The binder covered a mostly helical surface of the target, a DUF1841 family protein from the Bacteroidota/Chlorobiota group. A hydrophobic patch lay at its centre, bordered by charged and polar side chains and the target's N-terminus. All structures and binding outcomes here were computed, not measured.

Target sequence: MENINQLNAFTREQYHDIWVRINAGSLLDEEEQVIGELMKQHKEFYKDWDSTDFDYEYDIDTEVNPFMHISLDSIVVNQINSNNPKQTRFTYNKLRARGDSHLEAIHKIASVIAENIWDVMKYGKEFNEKKYIQKLKHLR

Starting binder, 70 residues: NDDDDDDDDEEELEELIAAIRRTLLRFRAITGPRIAMAAFVEFIGEVLPEDDADKAAEAILELEEELDEQ

Modelled complex:
């Protein structure tokens, strides 16, 4: 496996397999369970989870990339569950107390993660945990 | 434009790939290898020009192989 397209198809095939297995009631490990539960909570992406066109290119201007979206959400859930960094769970609880739903809170935090990963990809800078935590503290 | 461009571009790409590699390691430690890999693969494919994306993909696969050998 030597190029981005082949690797991308592989990772999307793994997600599709999780989707098939969670709907069949099959055993999933802890990482897979996080992904699969989030997939179930995103009805707008069900067609994407069902698809076996793993080479599909999402239009950056007109489409949401569901695999990027669910992966970012999964990162947030894992940070909350492990309480690492501690600020993520604290921010999640604050947003929920203010009236955000479970997914609304996760999506706000995921947007901060996405912004930081984007900075890594665009500017070659390392992920800045201090900046991440600072931005989480100011989420509303 | 000829010789200087090649040297600068290679060095900048190497620094970018190193940053991606270190960031993936951090995320892998706290979120799990499949989630971290999938997130980074989607970002790499969406953000980087095709040639850079292919080199980044090779680098993160090498990282995964190194981790499997530990």
């Amino acid at each position: 496996m030597e190029n981005i397209n082949q690797l991308n198809a592989f990772t999307r095939e793994q997600y599709h397999d999780i989707w098939v297995r969670i709907n069949a009631g099959s055993l999933l490990d802890e990482e897979e369970q996080v992904i699969g539960e989030l997939m179930k909570q995103h009805k707008e992406f069900y067609k994407d989870w069902d698809s076996t066109d793993f080479d599909y290119e999402y239009d950056i201007d007109t489409e949401v990339n569901p695999f990027m979206h669910i992966s970012l959400d999964s990162i947030v859930v894992n940070q909350i569950n492990s309480n690492n960094p501690k600020q993520t769970r604290f921010t999640y609880n604050k947003l929920r107390a203010r009236g955000d739903s479970h997914l609304e809170a996760i999506h706000k935090i995921a947007s901060v993660i996405a912004e930081n990963i984007w900075d890594v990809m665009k500017y070659g800078k390392e992920f800045n945990e201090k900046k991440y935590i600072q931005k989480l503290k100011h989420l509303r | 434009n000829d010789d200087d461009d090649d040297d600068d571009d290679e060095e900048e790409l190497e620094e970018l790939i190193a940053a991606i590699r270190r960031t993936l390691l951090r995320f892998r430690a706290i979120t799990g290898p499949r989630i971290a890999m999938a997130a980074f693969v989607e970002f790499i494919g969406e953000v980087l020009p095709e040639d850079d994306a292919d080199k980044a993909a090779e680098a993160i696969l090498e990282l995964e192989e190194e981790l499997d050998e530990q």

The minibinder's second helix ran across the central patch, which included target Met68, Leu72, Ile117 and Met121. Its first helix lay against target Ile75 and the loop from Gly124 to Phe127, while its third met the target's N-terminal residues.

## Variant 1

With Phe43→Leu/Glu46→Phe/Leu61→Ile, predicted affinity held about steady, and the starting design remained the current lead. In helix 2, the smaller Leu43 kept target Met68, Ile117 and Met121 but no longer reached Leu72, Ala114 or Trp118. Phe46 lay against target Ile60 and Met68 as the glutamate had, and position 61 shifted from target Met1 to Asn3 and Leu7. A smaller hydrophobe at 43 seemed tolerable, at least in this combination.

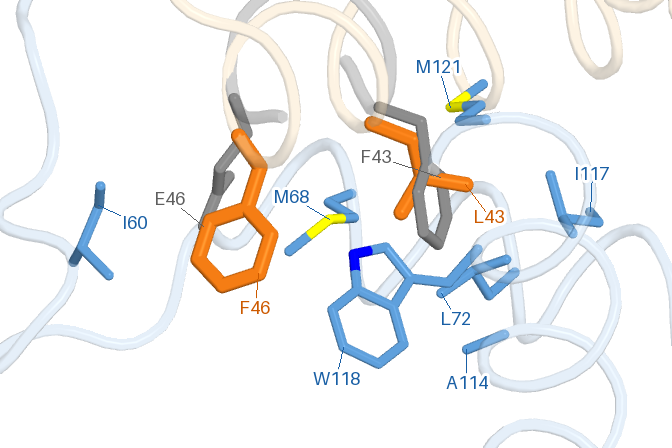
Phe43→Leu/Glu46→Phe near target Ile60, Met68 and Trp118, with old side chains gray, new ones orange and target residues blue. These views use one predicted model apiece and draw its polar contacts as dashes; the description keeps to bonds found in a majority of the models.

## Variant 2

Pro33→Glu, placed in the current lead, seemed inconsequential for predicted binding and was not kept. The proline, near the start of helix 2, had only grazed target Glu31. Glutamate formed a hydrogen bond to it through the backbone NH that proline lacks, though the neighbouring negative charges may have offset any gain.

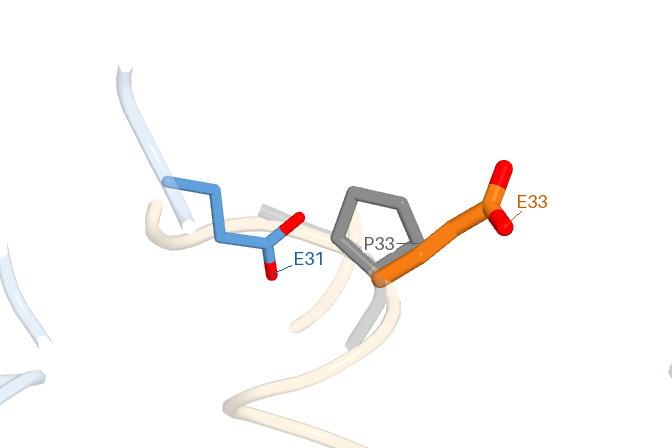
Pro33→Glu beside target Glu31.

## Variant 3

For Glu15→Val/Phe43→Asp/Ala53→Pro, computed binding deteriorated sharply, and the variant was dropped. Glu15 had made no stable target contact, Phe43 had filled the hydrophobic centre, and Ala53 had touched target Ile4. The variant could not be placed reliably, so its contacts were unknown. Burying a carboxylate at 43 or disrupting helix 3 with proline could each explain the loss.

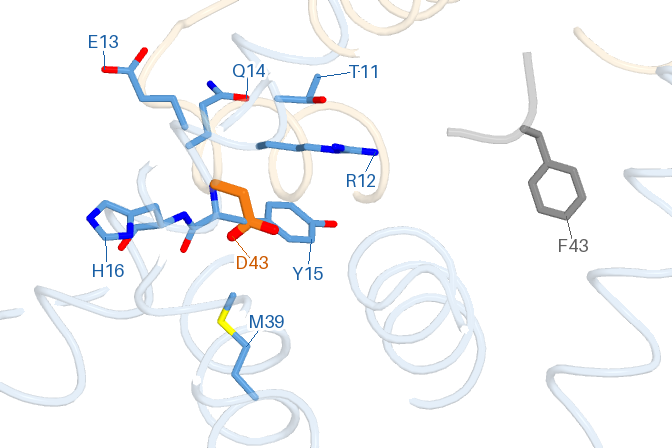
Phe43→Asp, with the variant overlaid on the earlier design's pose and target residues including Thr11, Arg12 and Tyr15.

## Variant 4

As far as modelled binding went, Ile20→Val/Glu42→Lys/Ala57→Arg was severely detrimental and was discarded. No dependable binding geometry emerged. Glu42 had paired with target Arg12, so lysine may have been repelled there. Arginine might also have crowded target Ile4, where Ala57 had fitted, and valine shortened a side chain that had touched target Met121.

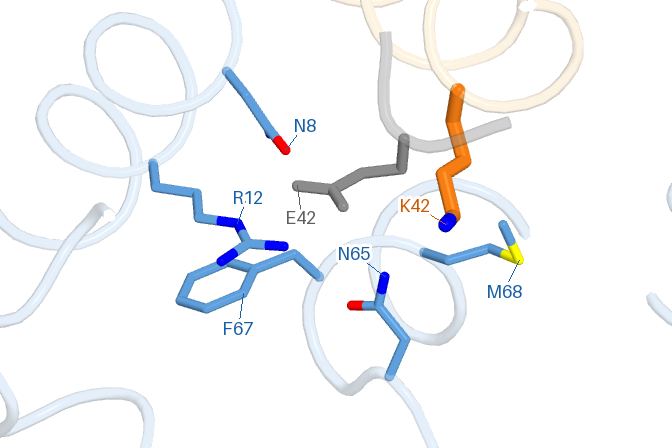
Glu42→Lys, overlaid on the earlier design's pose, near target Asn8, Arg12 and Asn65.

## Variant 5

Ala19→Val was a winner for predicted binding and became the current lead. In helix 1, alanine had touched only target Gly124, whereas valine also reached Glu126. Its extra methyl groups probably let it sit more snugly against this target loop.

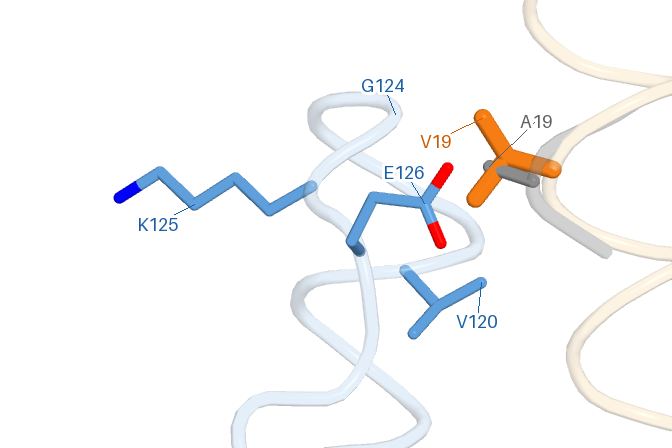
Ala19→Val beside target Val120, Gly124, Lys125 and Glu126.

## Variant 6

The modelled interaction suffered with Glu42→Ala/Asp54→Gly/Leu61→Tyr, so the current lead stood. Ala42 retained target Met68 but lost Phe67 and the polar links to Asn8, Arg12 and Asn65. Gly54 gave up the aspartate's hydrogen bond to the backbone of target Ile4, while Tyr61 touched target Leu7 as leucine had. Lost polar contacts and glycine's tendency to loosen helices were both plausible causes.

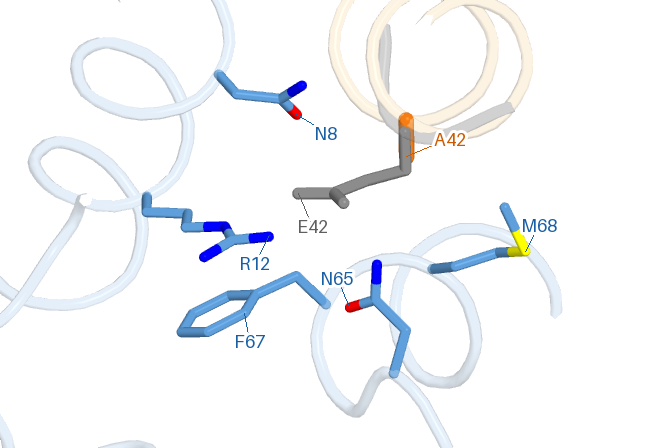
Glu42→Ala with target Arg12, Asn65 and Met68.

## Variant 7

When the binder carried Thr31→Tyr/Met37→Leu/Ala39→Leu, its expected affinity rose, and all three joined Val19 in the current lead. At the end of helix 1, Tyr31 traded threonine's hydrogen bonds with target Asn78 for one with Gln79, and lay against Ile75, Asn78 and Gln79.

In helix 2, Met37 and Ala39 had scarcely reached the target. Leu37 now met target Phe10 and Thr11, and Leu39 met Ser71, Leu72 and Ile117. Filling loosely packed space probably helped, though no substitution could be credited individually.

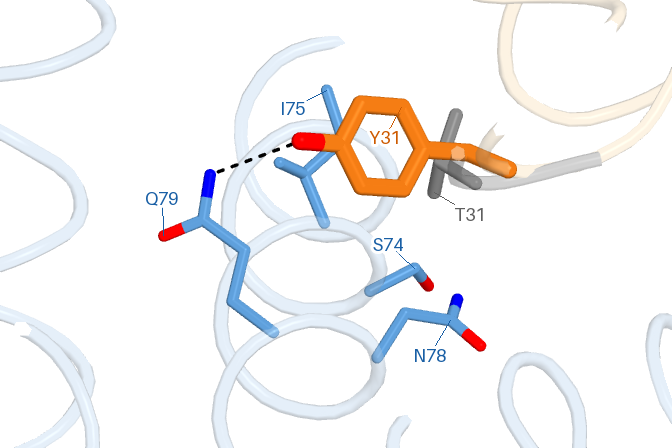
Thr31→Tyr against target Ile75, Asn78 and Gln79.

## Variant 8

Ile35→Tyr appeared unfavorable to computed binding and was left out. The binder's isoleucine, in helix 2, had nestled among target Glu31, Ile35, Ser74 and Ile75. Tyrosine kept these neighbours and added Val34, so the contacts did not explain the decline. The larger, more polar side chain may simply have fitted less comfortably.

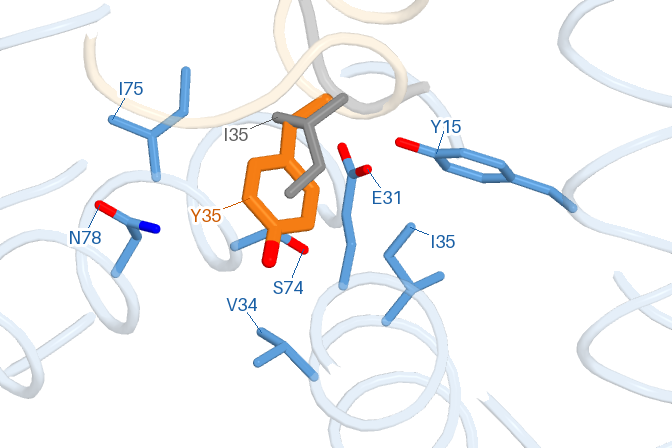
Binder Ile35→Tyr among target Glu31, Val34, Ile35 and Ile75.

## Variant 9

With Glu42→Ser, predicted binding persisted essentially unchanged, and the current lead kept its glutamate. Serine still touched target Met68 but lost the salt bridge to Arg12, the hydrogen bond to Asn65 and the contact with Phe67. These looked dispensable in this background, which cautioned against blaming the declines in variants 4 and 6 on the missing salt bridge alone.

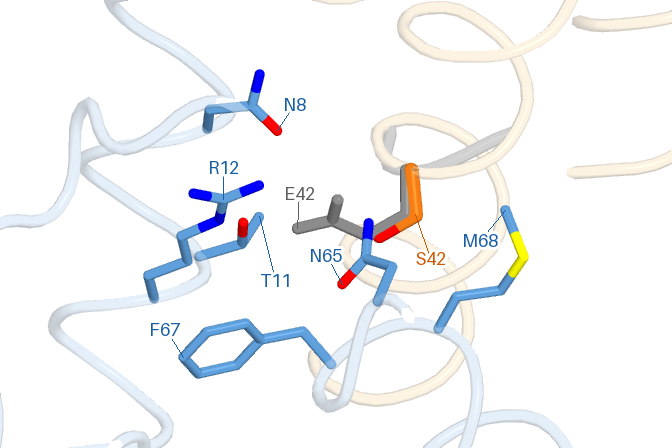
Glu42→Ser near target Arg12, Asn65, Phe67 and Met68.

## Variant 10

For expected binding, Glu50→Phe was neutral and was not adopted. This helix 3 position exchanged contact with target Met1 for Glu2 and Ile4. A chain end is often exposed and mobile, and may have offered the ring little burial.

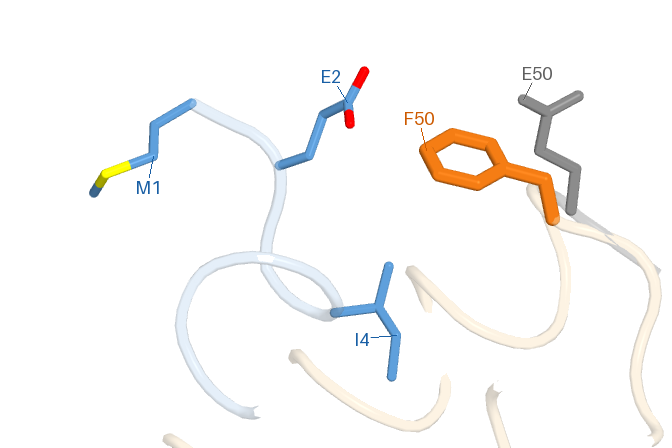
Glu50→Phe beside target Met1, Glu2 and Ile4.

## Variant 11

Arg22→Lys/Arg34→Gln/Leu61→Glu counted as a draw for predicted binding, leaving the current lead in place. Lys22 preserved the salt bridge to target Glu126. Gln34 lost arginine's salt bridges to target Asp29, Glu31 and Glu32, but hydrogen-bonded to Glu32 and kept the backbone bond to Glu31. Glu61 held on to target Leu7 while releasing Asn3 and Gln6. Exposed ion pairs compete with water, which may explain why losing them cost so little.

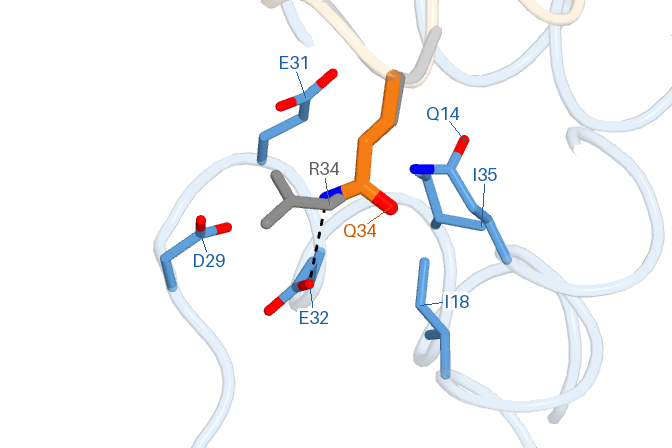
Arg34→Gln facing target Asp29, Glu31 and Glu32.

## Variant 12

The computed interaction was largely unaffected by Pro33→Lys/Glu46→Gln/Leu61→Phe, and none was retained. Lys33 made the same backbone bond to target Glu31 that the oppositely charged Glu33 had. Gln46 kept target Asn65 and Met68, adding contact with Ile60 and a hydrogen bond to the Tyr58 backbone. Phe61 covered target Asn3, Gln6 and Leu7, as leucine had. These positions seemed permissive.

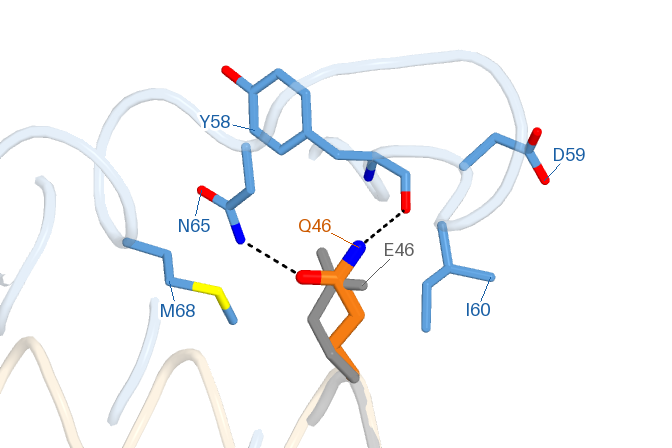
Glu46→Gln with target Tyr58, Ile60, Asn65 and Met68.

## Variant 13

With Glu58→Leu in the binder, modelled affinity stayed about level, and the current lead stood. Leucine in helix 3 rested against target Asn3, which glutamate had only brushed. A polar asparagine presumably offered it little hydrophobic surface.

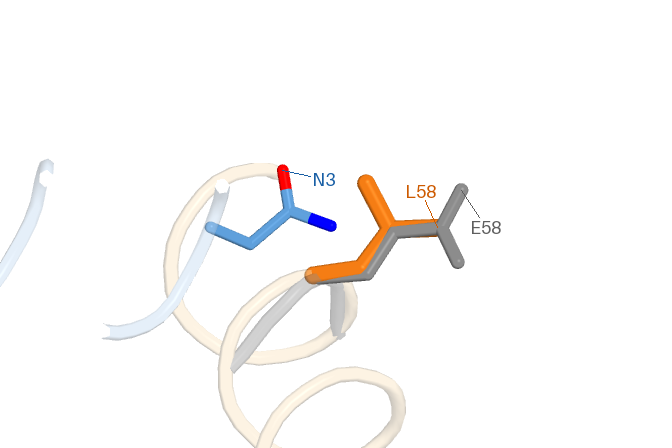
Glu58→Leu next to target Asn3.

## Variant 14

Ile30→Lys/Asp54→Asn/Glu58→Gln seemed to matter little for predicted binding and was set aside. Lys30 formed a salt bridge with target Glu129, where isoleucine had made no lasting contact. Asn54 kept hydrogen bonds to the backbone of target Asn3 and Ile4 but lost those to Met1 and Glu2, and Gln58 gained one to Asn3. The gains and losses may have cancelled, or each may have been small.

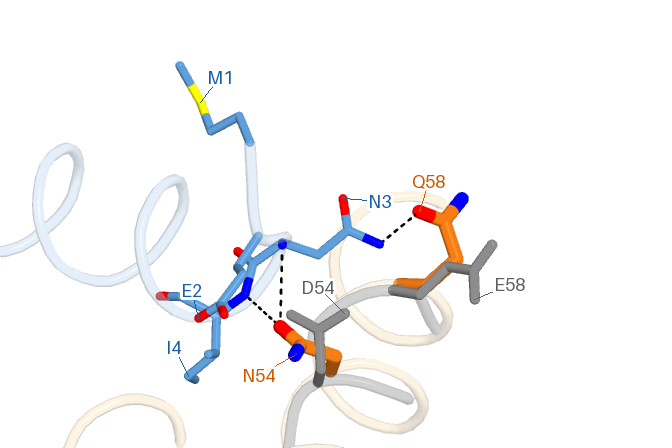
Asp54→Asn/Glu58→Gln beside target Met1 through Ile4.

## Variant 15

Relative to the current lead, Asp54→Glu left computed binding about the same and was not taken up. The longer side chain still hydrogen-bonded to the backbone of target Met1, Glu2 and Asn3, though no longer to Ile4. Either carboxylate apparently suited the free NH groups at the start of the target's first helix.

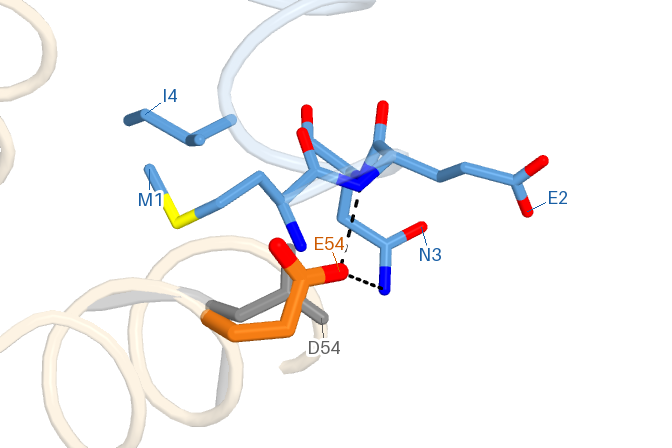
Asp54→Glu at target Met1, Glu2, Asn3 and Ile4.

## Variant 16

In terms of modelled binding, Arg34→Met/Ile35→Leu/Ala53→Ile was neutral and was not carried forward. Met34 replaced the salt bridges with packing against target Gln14 and Ile18, keeping the backbone bond to Glu31. Leu35 exchanged target Ile35 for Ser71 while retaining Ser74 and Ile75, and Ile53 closed a gap to target Ile4. New nonpolar contacts may have made up for those lost.

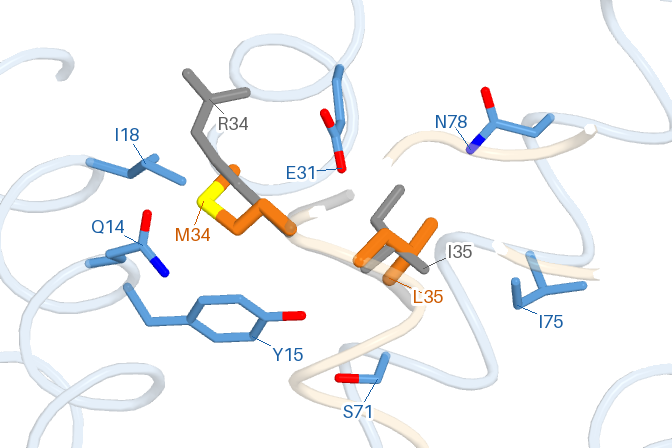
Arg34→Met/Ile35→Leu among target Gln14, Ile18, Glu31 and Ile75.

## Variant 17

Leu37→Tyr/Leu39→Ile/Phe40→Tyr lost out in predicted binding and was rejected. Tyr37 left target Phe10 and hardly reached Thr11. Ile39 kept target Ser71 and Leu72 but swapped Ile117 for Ile75, while Tyr40 stayed on Met121. Poorer packing at 37, a β-branched residue within helix 2, or a hydroxyl near the hydrophobic centre could each have contributed.

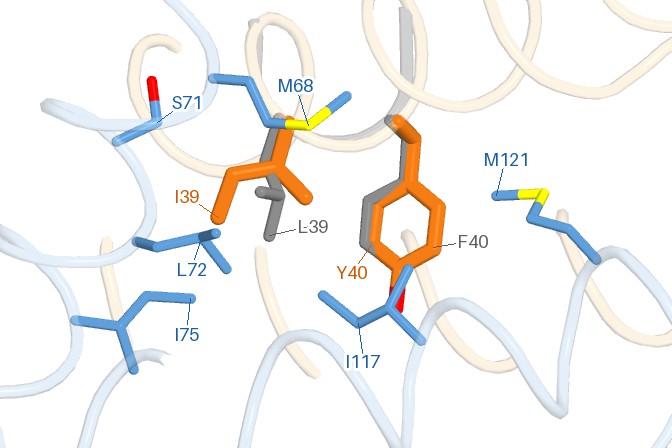
Leu39→Ile/Phe40→Tyr near target Leu72, Ile75, Ile117 and Met121.

## Variant 18

The predicted interaction was about the same with Ala57→Ser, which was not kept. Serine in helix 3 sat against target Asn3 and Ile4 just as alanine had, although binder Asp54 lost its bond to the Ile4 backbone. There was apparently room for a hydroxyl, but no reward for it.

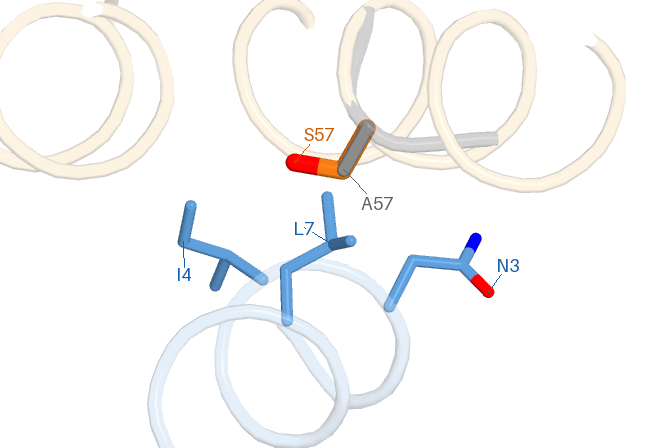
Ala57→Ser beside target Asn3, Ile4 and Leu7.

## The resulting design

The best design by predicted binding was variant 7, which carried Ala19→Val/Thr31→Tyr/Met37→Leu/Ala39→Leu relative to the start. Its interface was modelled with confidence.

Final sequence: NDDDDDDDDEEELEELIAVIRRTLLRFRAIYGPRIALALFVEFIGEVLPEDDADKAAEAILELEEELDEQ

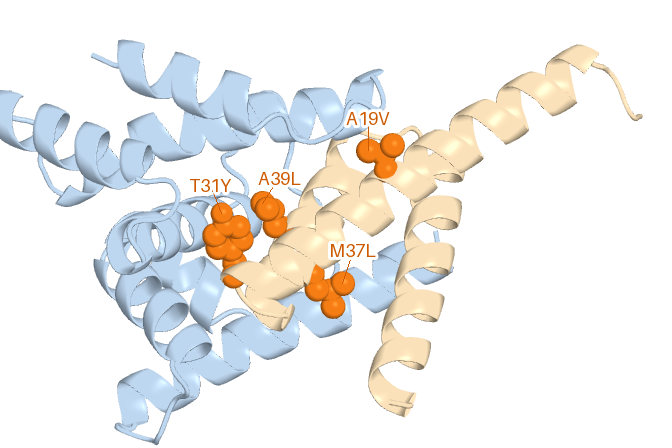
The final complex, with the target pale blue, the binder pale orange and side chains that differ from the start as orange spheres.

## What this target wants

The predictions favored a hydrophobic helix 2 face, with binder Leu39, Phe40, Phe43, Ile44 and Val47 covering the patch around target Leu72, Ile117, Trp118 and Met121. Around it, they favored valine at binder position 19, an aliphatic residue at 35, and Tyr31, Leu37 and Leu39 as a set.

The rim was more forgiving. Binder position 54 accepted aspartate, glutamate or asparagine, all hydrogen-bond acceptors for the target's N-terminal backbone. Position 57 accepted alanine or serine, 42 glutamate or serine, and 33, 34, 46, 58 and 61 varied chemistry, without predicted gain.

The predictions argued directly against tyrosine at binder position 35. On evidence from combined substitutions only, they also cautioned against aspartate at 43, lysine at 42, arginine at 57, proline or glycine at 53 and 54 respectively in helix 3, and replacing Leu37, Leu39 and Phe40 with tyrosine, isoleucine and tyrosine.